Side-chain replacements in a nanobody directed at a putative endonuclease

The target is a putative endonuclease from Bacteroidota, possibly a single domain of the full protein. The site addressed by the nanobody (VHH) comprises the amino terminus, one face of a helix, and a stretch of strand with the loop that follows it. All structures and changes in binding described here are computed predictions, and none has been confirmed by measurement.

Target sequence: MPYTVYILYSTKNEKIYIGFTSNLIERFKSHNYLSRESWTVRYRPWEVIYCEYFIDKADAMKRERALKSGQGRNWIHQKIIMEYHCIEFISA

Starting nanobody sequence: QLQLVESGGGLVQPGGSLRLSCEASGFPISDALTYWYRQAPGKQRELVAFIDPQGNIQYADSVKGRFTISRDNAKNTVYLQMNSLRPEDTAIYYCVTLRIYRGIGEAYWGKGTPVTVSS

Numbering runs sequentially along each chain and follows no antibody scheme. In the starting model, the nanobody's CDR1 residues Leu33 and Tyr35, framework residue Leu47, and CDR2 residues Phe50, Asp52 and Gln58 together cover target Met1, Pro2 and Tyr53 through Ile55. In CDR3, Leu98 rests on target Met1 and Ile25, and Ile100 on target Val48. Every replacement is made in the nanobody, and each trial is built on and compared with the best design so far, the incumbent.

Trial 1 changes Ile104 to Ser, and predicted binding stays about level. This CDR3 isoleucine only grazes target Phe28 and Tyr33, and serine still grazes Phe28. So little hydrophobic surface is engaged that a small polar residue apparently costs little. The starting design remains the incumbent.

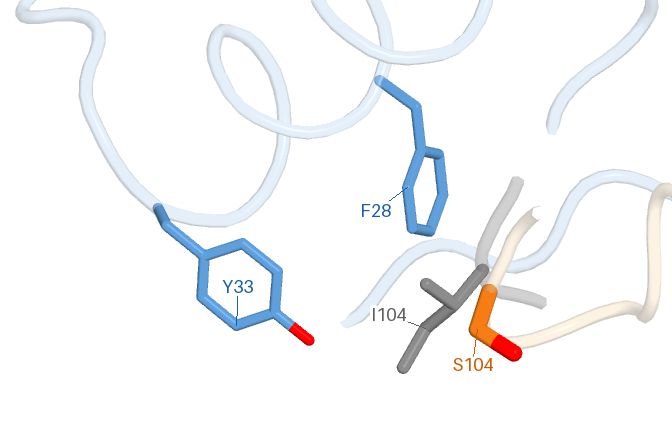
Ile104 to Ser beside target Phe28 and Tyr33, with the old side chain gray, the new one orange and target residues blue. Throughout, dashed lines are the polar contacts of just the one model drawn; only those that persist from model to model count as bonds in the text.

Trial 2, Gln58 to Phe, gives what is predicted to be a far worse binder. The glutamine hydrogen-bonds to the backbone of target Tyr53 and Ile55 and lies against Ile55, whereas the variant cannot be placed reliably on the target. A phenyl ring cannot make such bonds, which plausibly explains the loss. Gln58 stays.

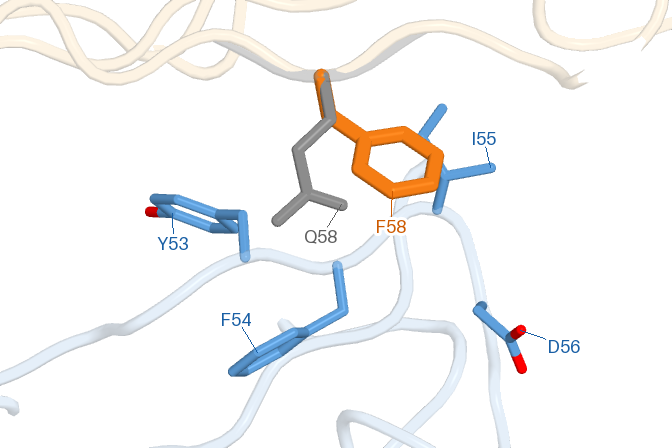
Gln58 to Phe, laid onto the earlier design's pose, with target Tyr53, Phe54, Ile55 and Asp56.

Trial 3 combines Gln54 to Tyr with Ile104 to Val, and the prediction flags it as far looser than the incumbent. Both original residues are peripheral, with Gln54 in CDR2 just reaching target Cys51, yet no dependable pose emerges. Such faint contacts do not explain the result or assign it to either replacement, and both are dropped.

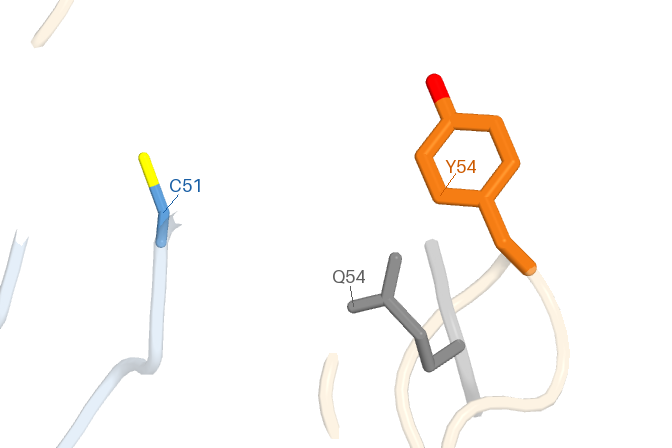
Gln54 to Tyr beside target Cys51.

With Ala107 to Glu in trial 4, predicted binding rises sharply. Alanine at this CDR3 position scarcely reaches Ile25 on the target helix, while glutamate settles against it. The longer side chain probably supplies packing through its methylene groups, and no salt bridge is seen. This variant becomes the incumbent.

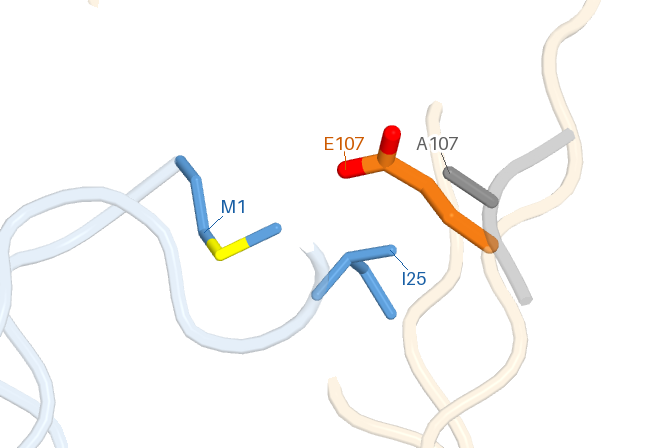
Ala107 to Glu with target Met1 and Ile25.

Trial 5, Gly103 to Ile, is computed to be a roughly neutral change. The CDR3 glycine forms a backbone-to-backbone hydrogen bond with target Val48. Isoleucine gives this up and only brushes target Phe28 and Tyr33, but the neighbouring Arg102 takes over the bond and leans on target Glu47 and Tyr84. The loop seems to compensate by rearranging. Gly103 is retained.

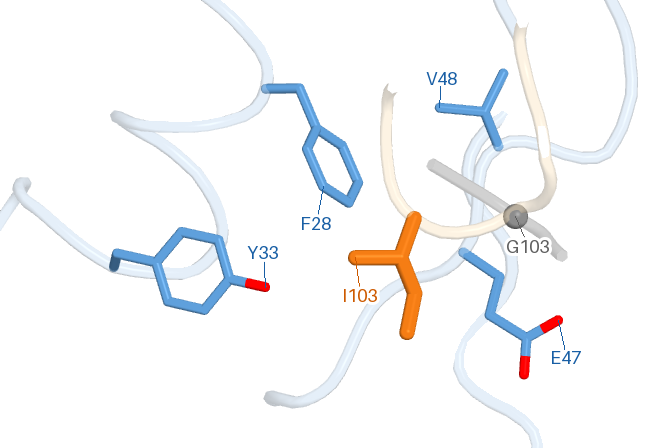
Gly103 to Ile with target Phe28, Tyr33, Glu47 and Val48.

Trial 6 pairs Tyr59 to Leu with Glu107 to Val and is predicted to bind far more loosely than the incumbent. Tyr59 in CDR2 lies at the fringe of target Ile55, and Glu107 rests on target Ile25. The variant has no trustworthy pose and is set aside. Shortening residue 107 may contribute, but its effect cannot be separated from that of Leu59.

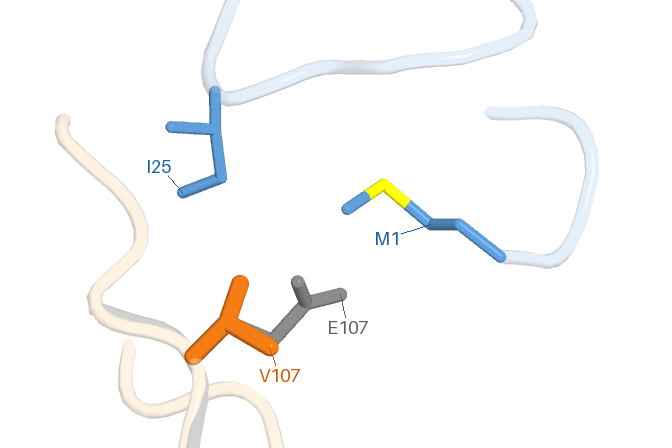
Glu107 to Val, laid onto the earlier design's pose, with target Met1 and Ile25.

When trial 7 changes Arg102 to Glu, expected binding holds steady. Either side chain makes only glancing contact with target Glu47. Indifference to a charge reversal near an acidic residue suggests that no important ion pair forms here, and the incumbent stands.

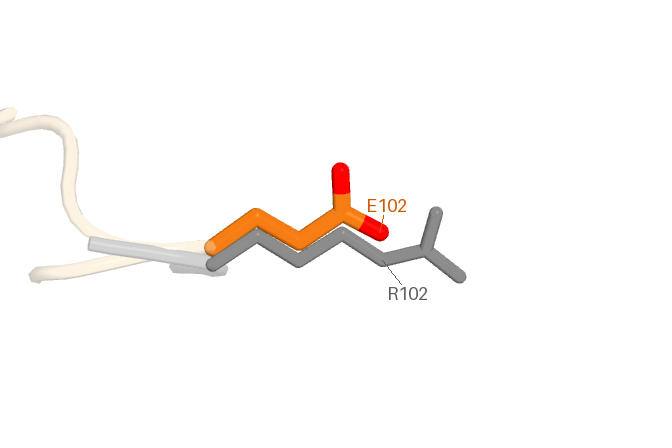
Arg102 to Glu, with no target residue close enough to be drawn.

Trial 8, Glu107 to Ser, yields a worse binder in the prediction. Serine, like the original alanine, hardly reaches target Ile25. Polarity alone therefore seems insufficient, and the advantage of glutamate, which is kept, more likely lies in its length.

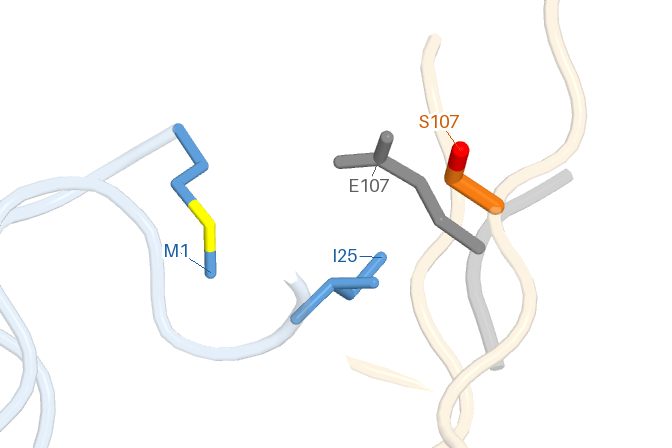
Glu107 to Ser with target Met1 and Ile25.

Trial 9 joins Asp31 to Thr with Glu106 to Tyr, and the computation marks it as tighter than the incumbent. Residue 31 in CDR1 has no persistent target contact in either form, and residue 106 in CDR3 skims target Ile25 before and after. The contacts do not explain the gain, although removing two negative charges or altering loop conformation might. Both replacements are carried forward, with neither credited alone.

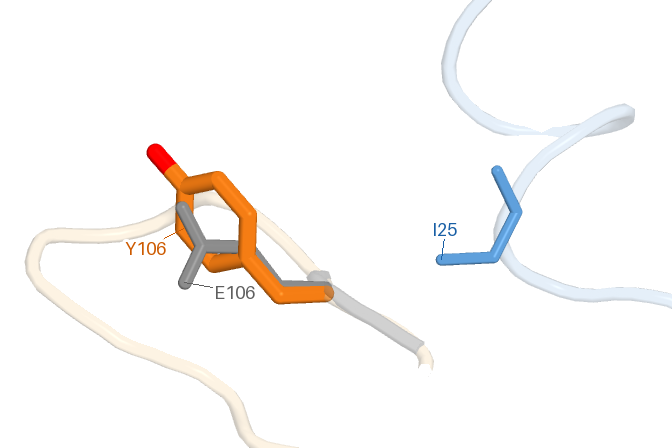
Glu106 to Tyr beside target Ile25.

With Phe50 to Leu in trial 10, predicted binding falls. The phenyl ring spans target Pro2, Tyr53, Phe54 and Ile55, and leucine lets go of Phe54. Nanobody Gln58 picks up that residue and Ile100 gains target Leu24, but Leu98 loses target Met1 and Leu24, and Gly103 loses its bond to target Val48. The cost may thus extend from CDR2 into CDR3. Phe50 is kept.

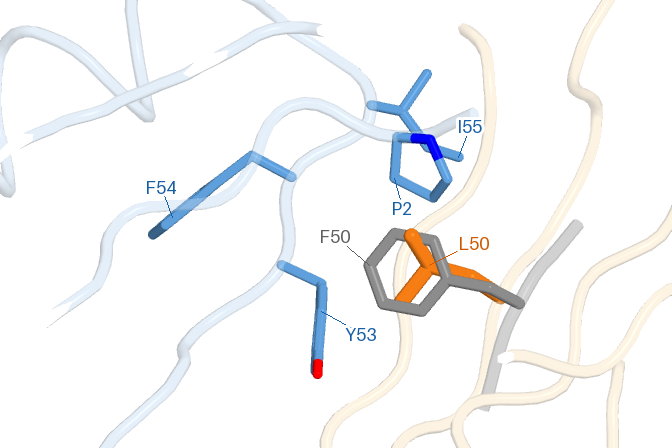
Phe50 to Leu with target Pro2, Tyr53, Phe54 and Ile55.

Trial 11, Leu33 to Phe together with Gly103 to Ile, is expected to make a far worse binder. In the incumbent, Leu33 sits against target Pro2 and Tyr53 and Gly103 bonds to target Val48, but the variant's placement is uncertain. Since Ile103 is tolerated in trial 5, crowding by the ring at position 33 is a reasonable suspicion, though the incumbent has changed since then. Neither replacement is adopted.

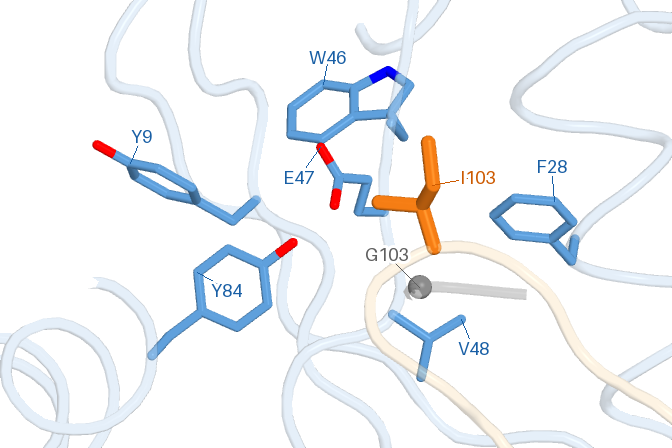
Gly103 to Ile, laid onto the earlier design's pose, with target residues including Phe28, Glu47 and Val48.

Trial 12 couples Tyr59 to Trp with Tyr106 to Asn and is modelled as looser than the incumbent. The two positions keep their marginal contacts with target Ile55 and Ile25, respectively. Elsewhere, Leu98 leaves target Leu24 and Tyr53, Ile100 trades target Cys51 for Leu24, and Gln58 and Arg102 gain target Phe54 and Glu47, respectively. The new contacts may not repay the disturbance around Leu98, and the pair is discarded.

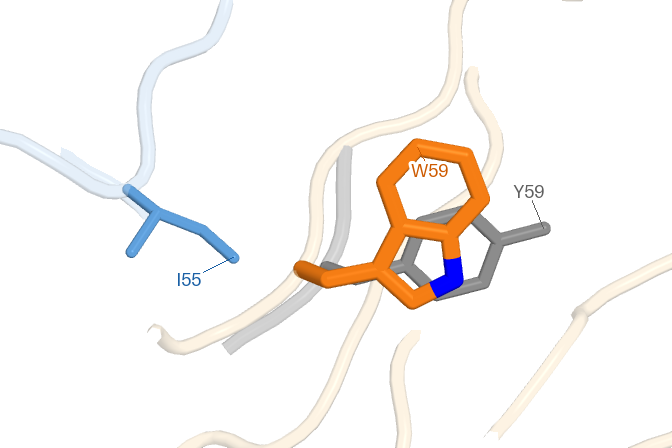
Tyr59 to Trp beside target Ile55.

Trial 13 changes Phe50 to Thr, and computed binding drops steeply. Threonine holds only target Ile55, giving up Pro2, Tyr53 and Phe54, although Gln58 again picks up Phe54. A small side chain bearing a hydroxyl seems poorly suited to this hydrophobic patch, and the incumbent is unchanged.

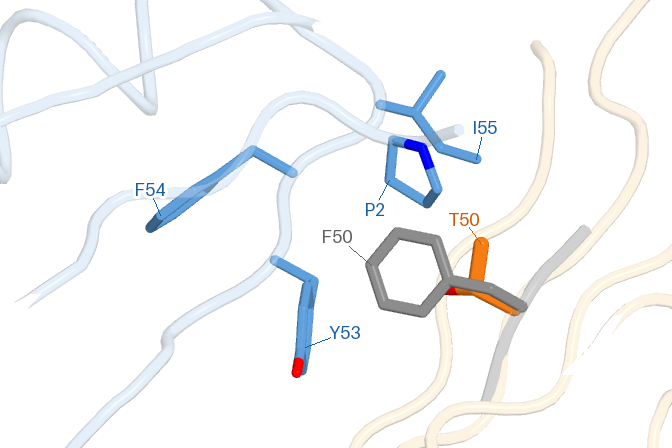
Phe50 to Thr with target Pro2, Tyr53, Phe54 and Ile55.

Trial 14, Gly105 to Pro, is predicted to give a better binder. Where the CDR3 glycine merely approaches target Ile25, proline nestles against Leu24, Ile25 and Phe28 of the helix and Val48 of the strand. Its compact ring probably fills the hydrophobic space between them and may also stiffen the loop. Pro105 enters the incumbent.

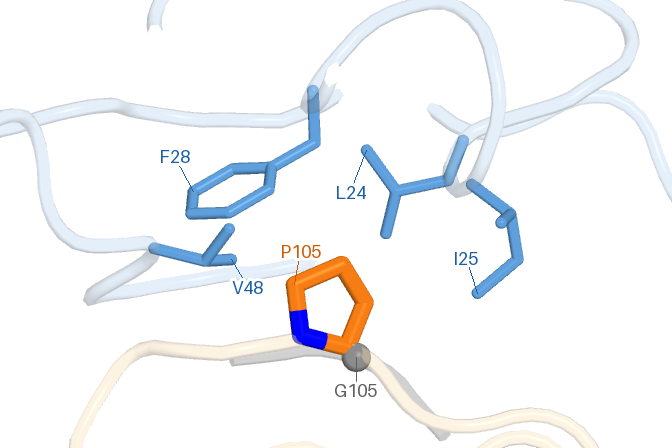
Gly105 to Pro with target Leu24, Ile25, Phe28 and Val48.

In trial 15, the prediction flags Pro105 to Leu as looser than the incumbent. Leucine reaches the same target residues, but nanobody Leu98 loses target Met1 and Leu24. Hydrophobicity alone appears insufficient, perhaps because a larger, more flexible residue displaces its neighbour. Proline stays.

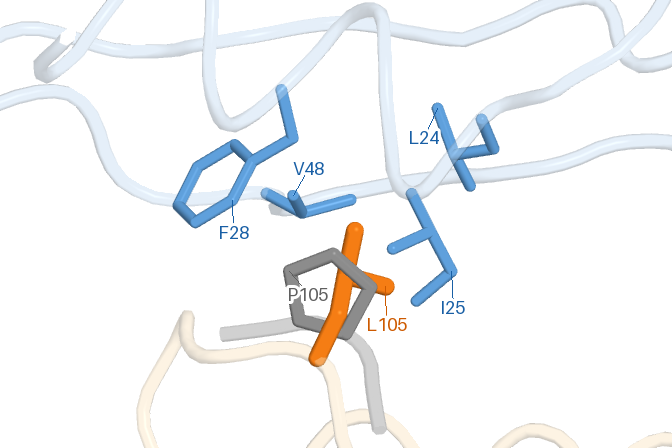
Pro105 to Leu with target Leu24, Ile25, Phe28 and Val48.

With Ile100 to Phe and Pro105 to Trp in trial 16, predicted binding falls a long way. Residue 100 keeps target Val48 but exchanges Cys51 for Phe28, while tryptophan adds Cys51 to the contacts of proline. Meanwhile Leu98 loses target Leu24 and Tyr53, and the bond from Gly103 to target Val48 disappears. Together the two aromatic residues probably overfill the space, and neither is kept.

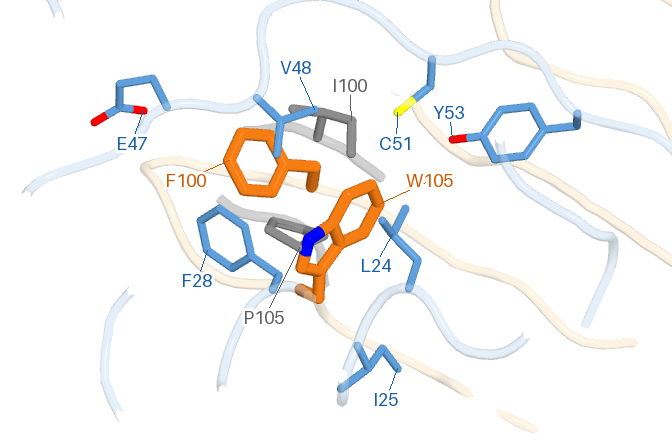
Pro105 to Trp and Ile100 to Phe, with target residues including Leu24, Ile25, Phe28, Val48 and Cys51.

Trial 17, Phe50 to Val, is predicted to be about neutral. Valine retains target Pro2 and Ile55 but not Tyr53 or Phe54, and Gln58 gains a hydrogen bond to the Tyr53 backbone, as seen in the starting model. That bond may offset the lost packing. Size alone cannot govern this position, since valine fares better than both the larger leucine and the similarly shaped but polar threonine. The incumbent keeps Phe50.

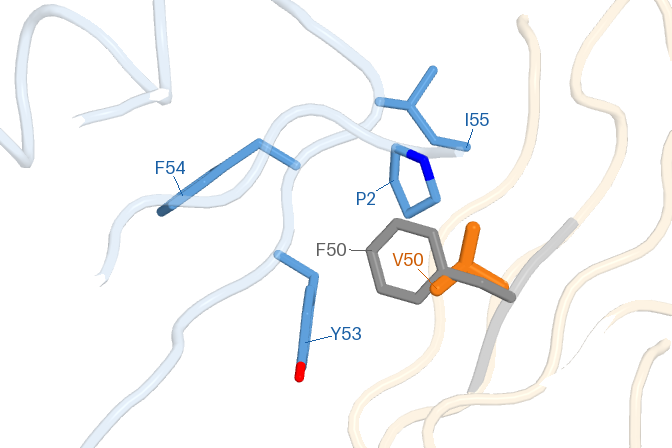
Phe50 to Val with target Pro2, Tyr53, Phe54 and Ile55.

Trial 18 changes Pro105 to Thr, which the computation marks as looser than the incumbent. Threonine holds target Leu24 and Phe28 but loses Ile25 and Val48, so it no longer bridges helix and strand. This again suggests that the shape of proline matters, and proline remains.

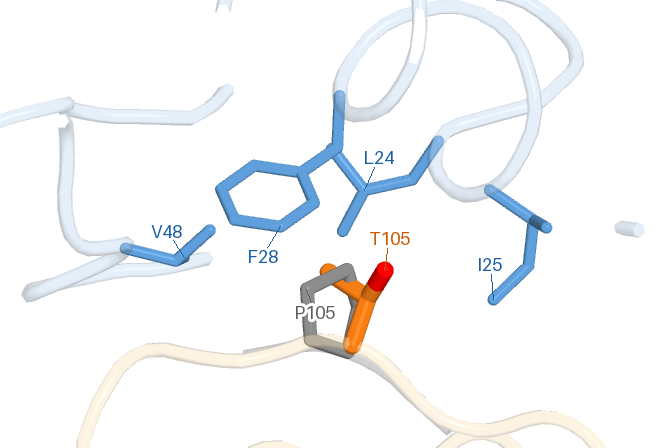
Pro105 to Thr with target Leu24, Ile25, Phe28 and Val48.

With Asn56 to Ser and Leu98 to His in trial 19, expected binding goes down. Residue 56 in CDR2 has no lasting target contact either way. Histidine at 98 keeps target Met1, Leu24 and Ile25 but loses Tyr53. A polar ring in these hydrophobic surroundings is a plausible cause, though it is not tested alone, and the pair is dropped.

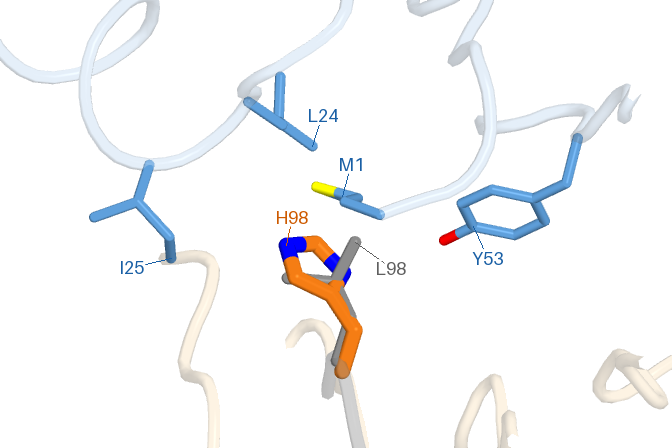
Leu98 to His with target Met1, Leu24, Ile25 and Tyr53.

The highest-ranked design in the series is that of trial 14, which carries Asp31 to Thr, Gly105 to Pro, Glu106 to Tyr and Ala107 to Glu. It is predicted to bind far better than the starting design, and its interface is modelled with confidence.

Final nanobody sequence: QLQLVESGGGLVQPGGSLRLSCEASGFPISTALTYWYRQAPGKQRELVAFIDPQGNIQYADSVKGRFTISRDNAKNTVYLQMNSLRPEDTAIYYCVTLRIYRGIPYEYWGKGTPVTVSS

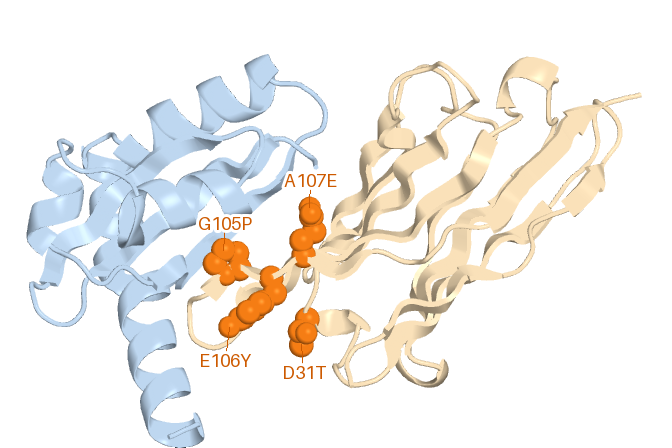
The whole final complex, with the target pale blue, the nanobody pale orange and the side chains that differ from the start as orange spheres.

The predictions favor a binder that covers two adjoining hydrophobic patches and hydrogen-bonds to the target backbone at their edges. On the patch formed by target Pro2 and Tyr53 through Ile55, the nanobody presents Leu33, Tyr35, Leu47, Asp52 and Phe50, for which valine is the only comparable substitute tried. In the final model, Gln58 bonds to the backbone of target Ile55, framework Tyr37 to that of target Met1, and Gly103 to that of target Val48. On the patch formed by target Leu24, Ile25, Phe28 and Val48, the favored CDR3 has aliphatic Leu98 and Ile100, a compact proline at 105, and a side chain at 107 long enough to reach Ile25, as glutamate does. Thr31 and Tyr106 are favored as a pair, while positions 102 and 104 appear tolerant of the single replacements tried.

The predictions argue against phenylalanine at 58, leucine or threonine at 50 or 105, and short side chains at 107. With less certainty, because the evidence comes from paired replacements, they also disfavor aromatic bulk at 33, 100 and 105 and histidine at 98. A replacement is best judged by its effect on the whole interface, since several variants with weaker predicted binding keep or add local contacts while loosening those of Leu98.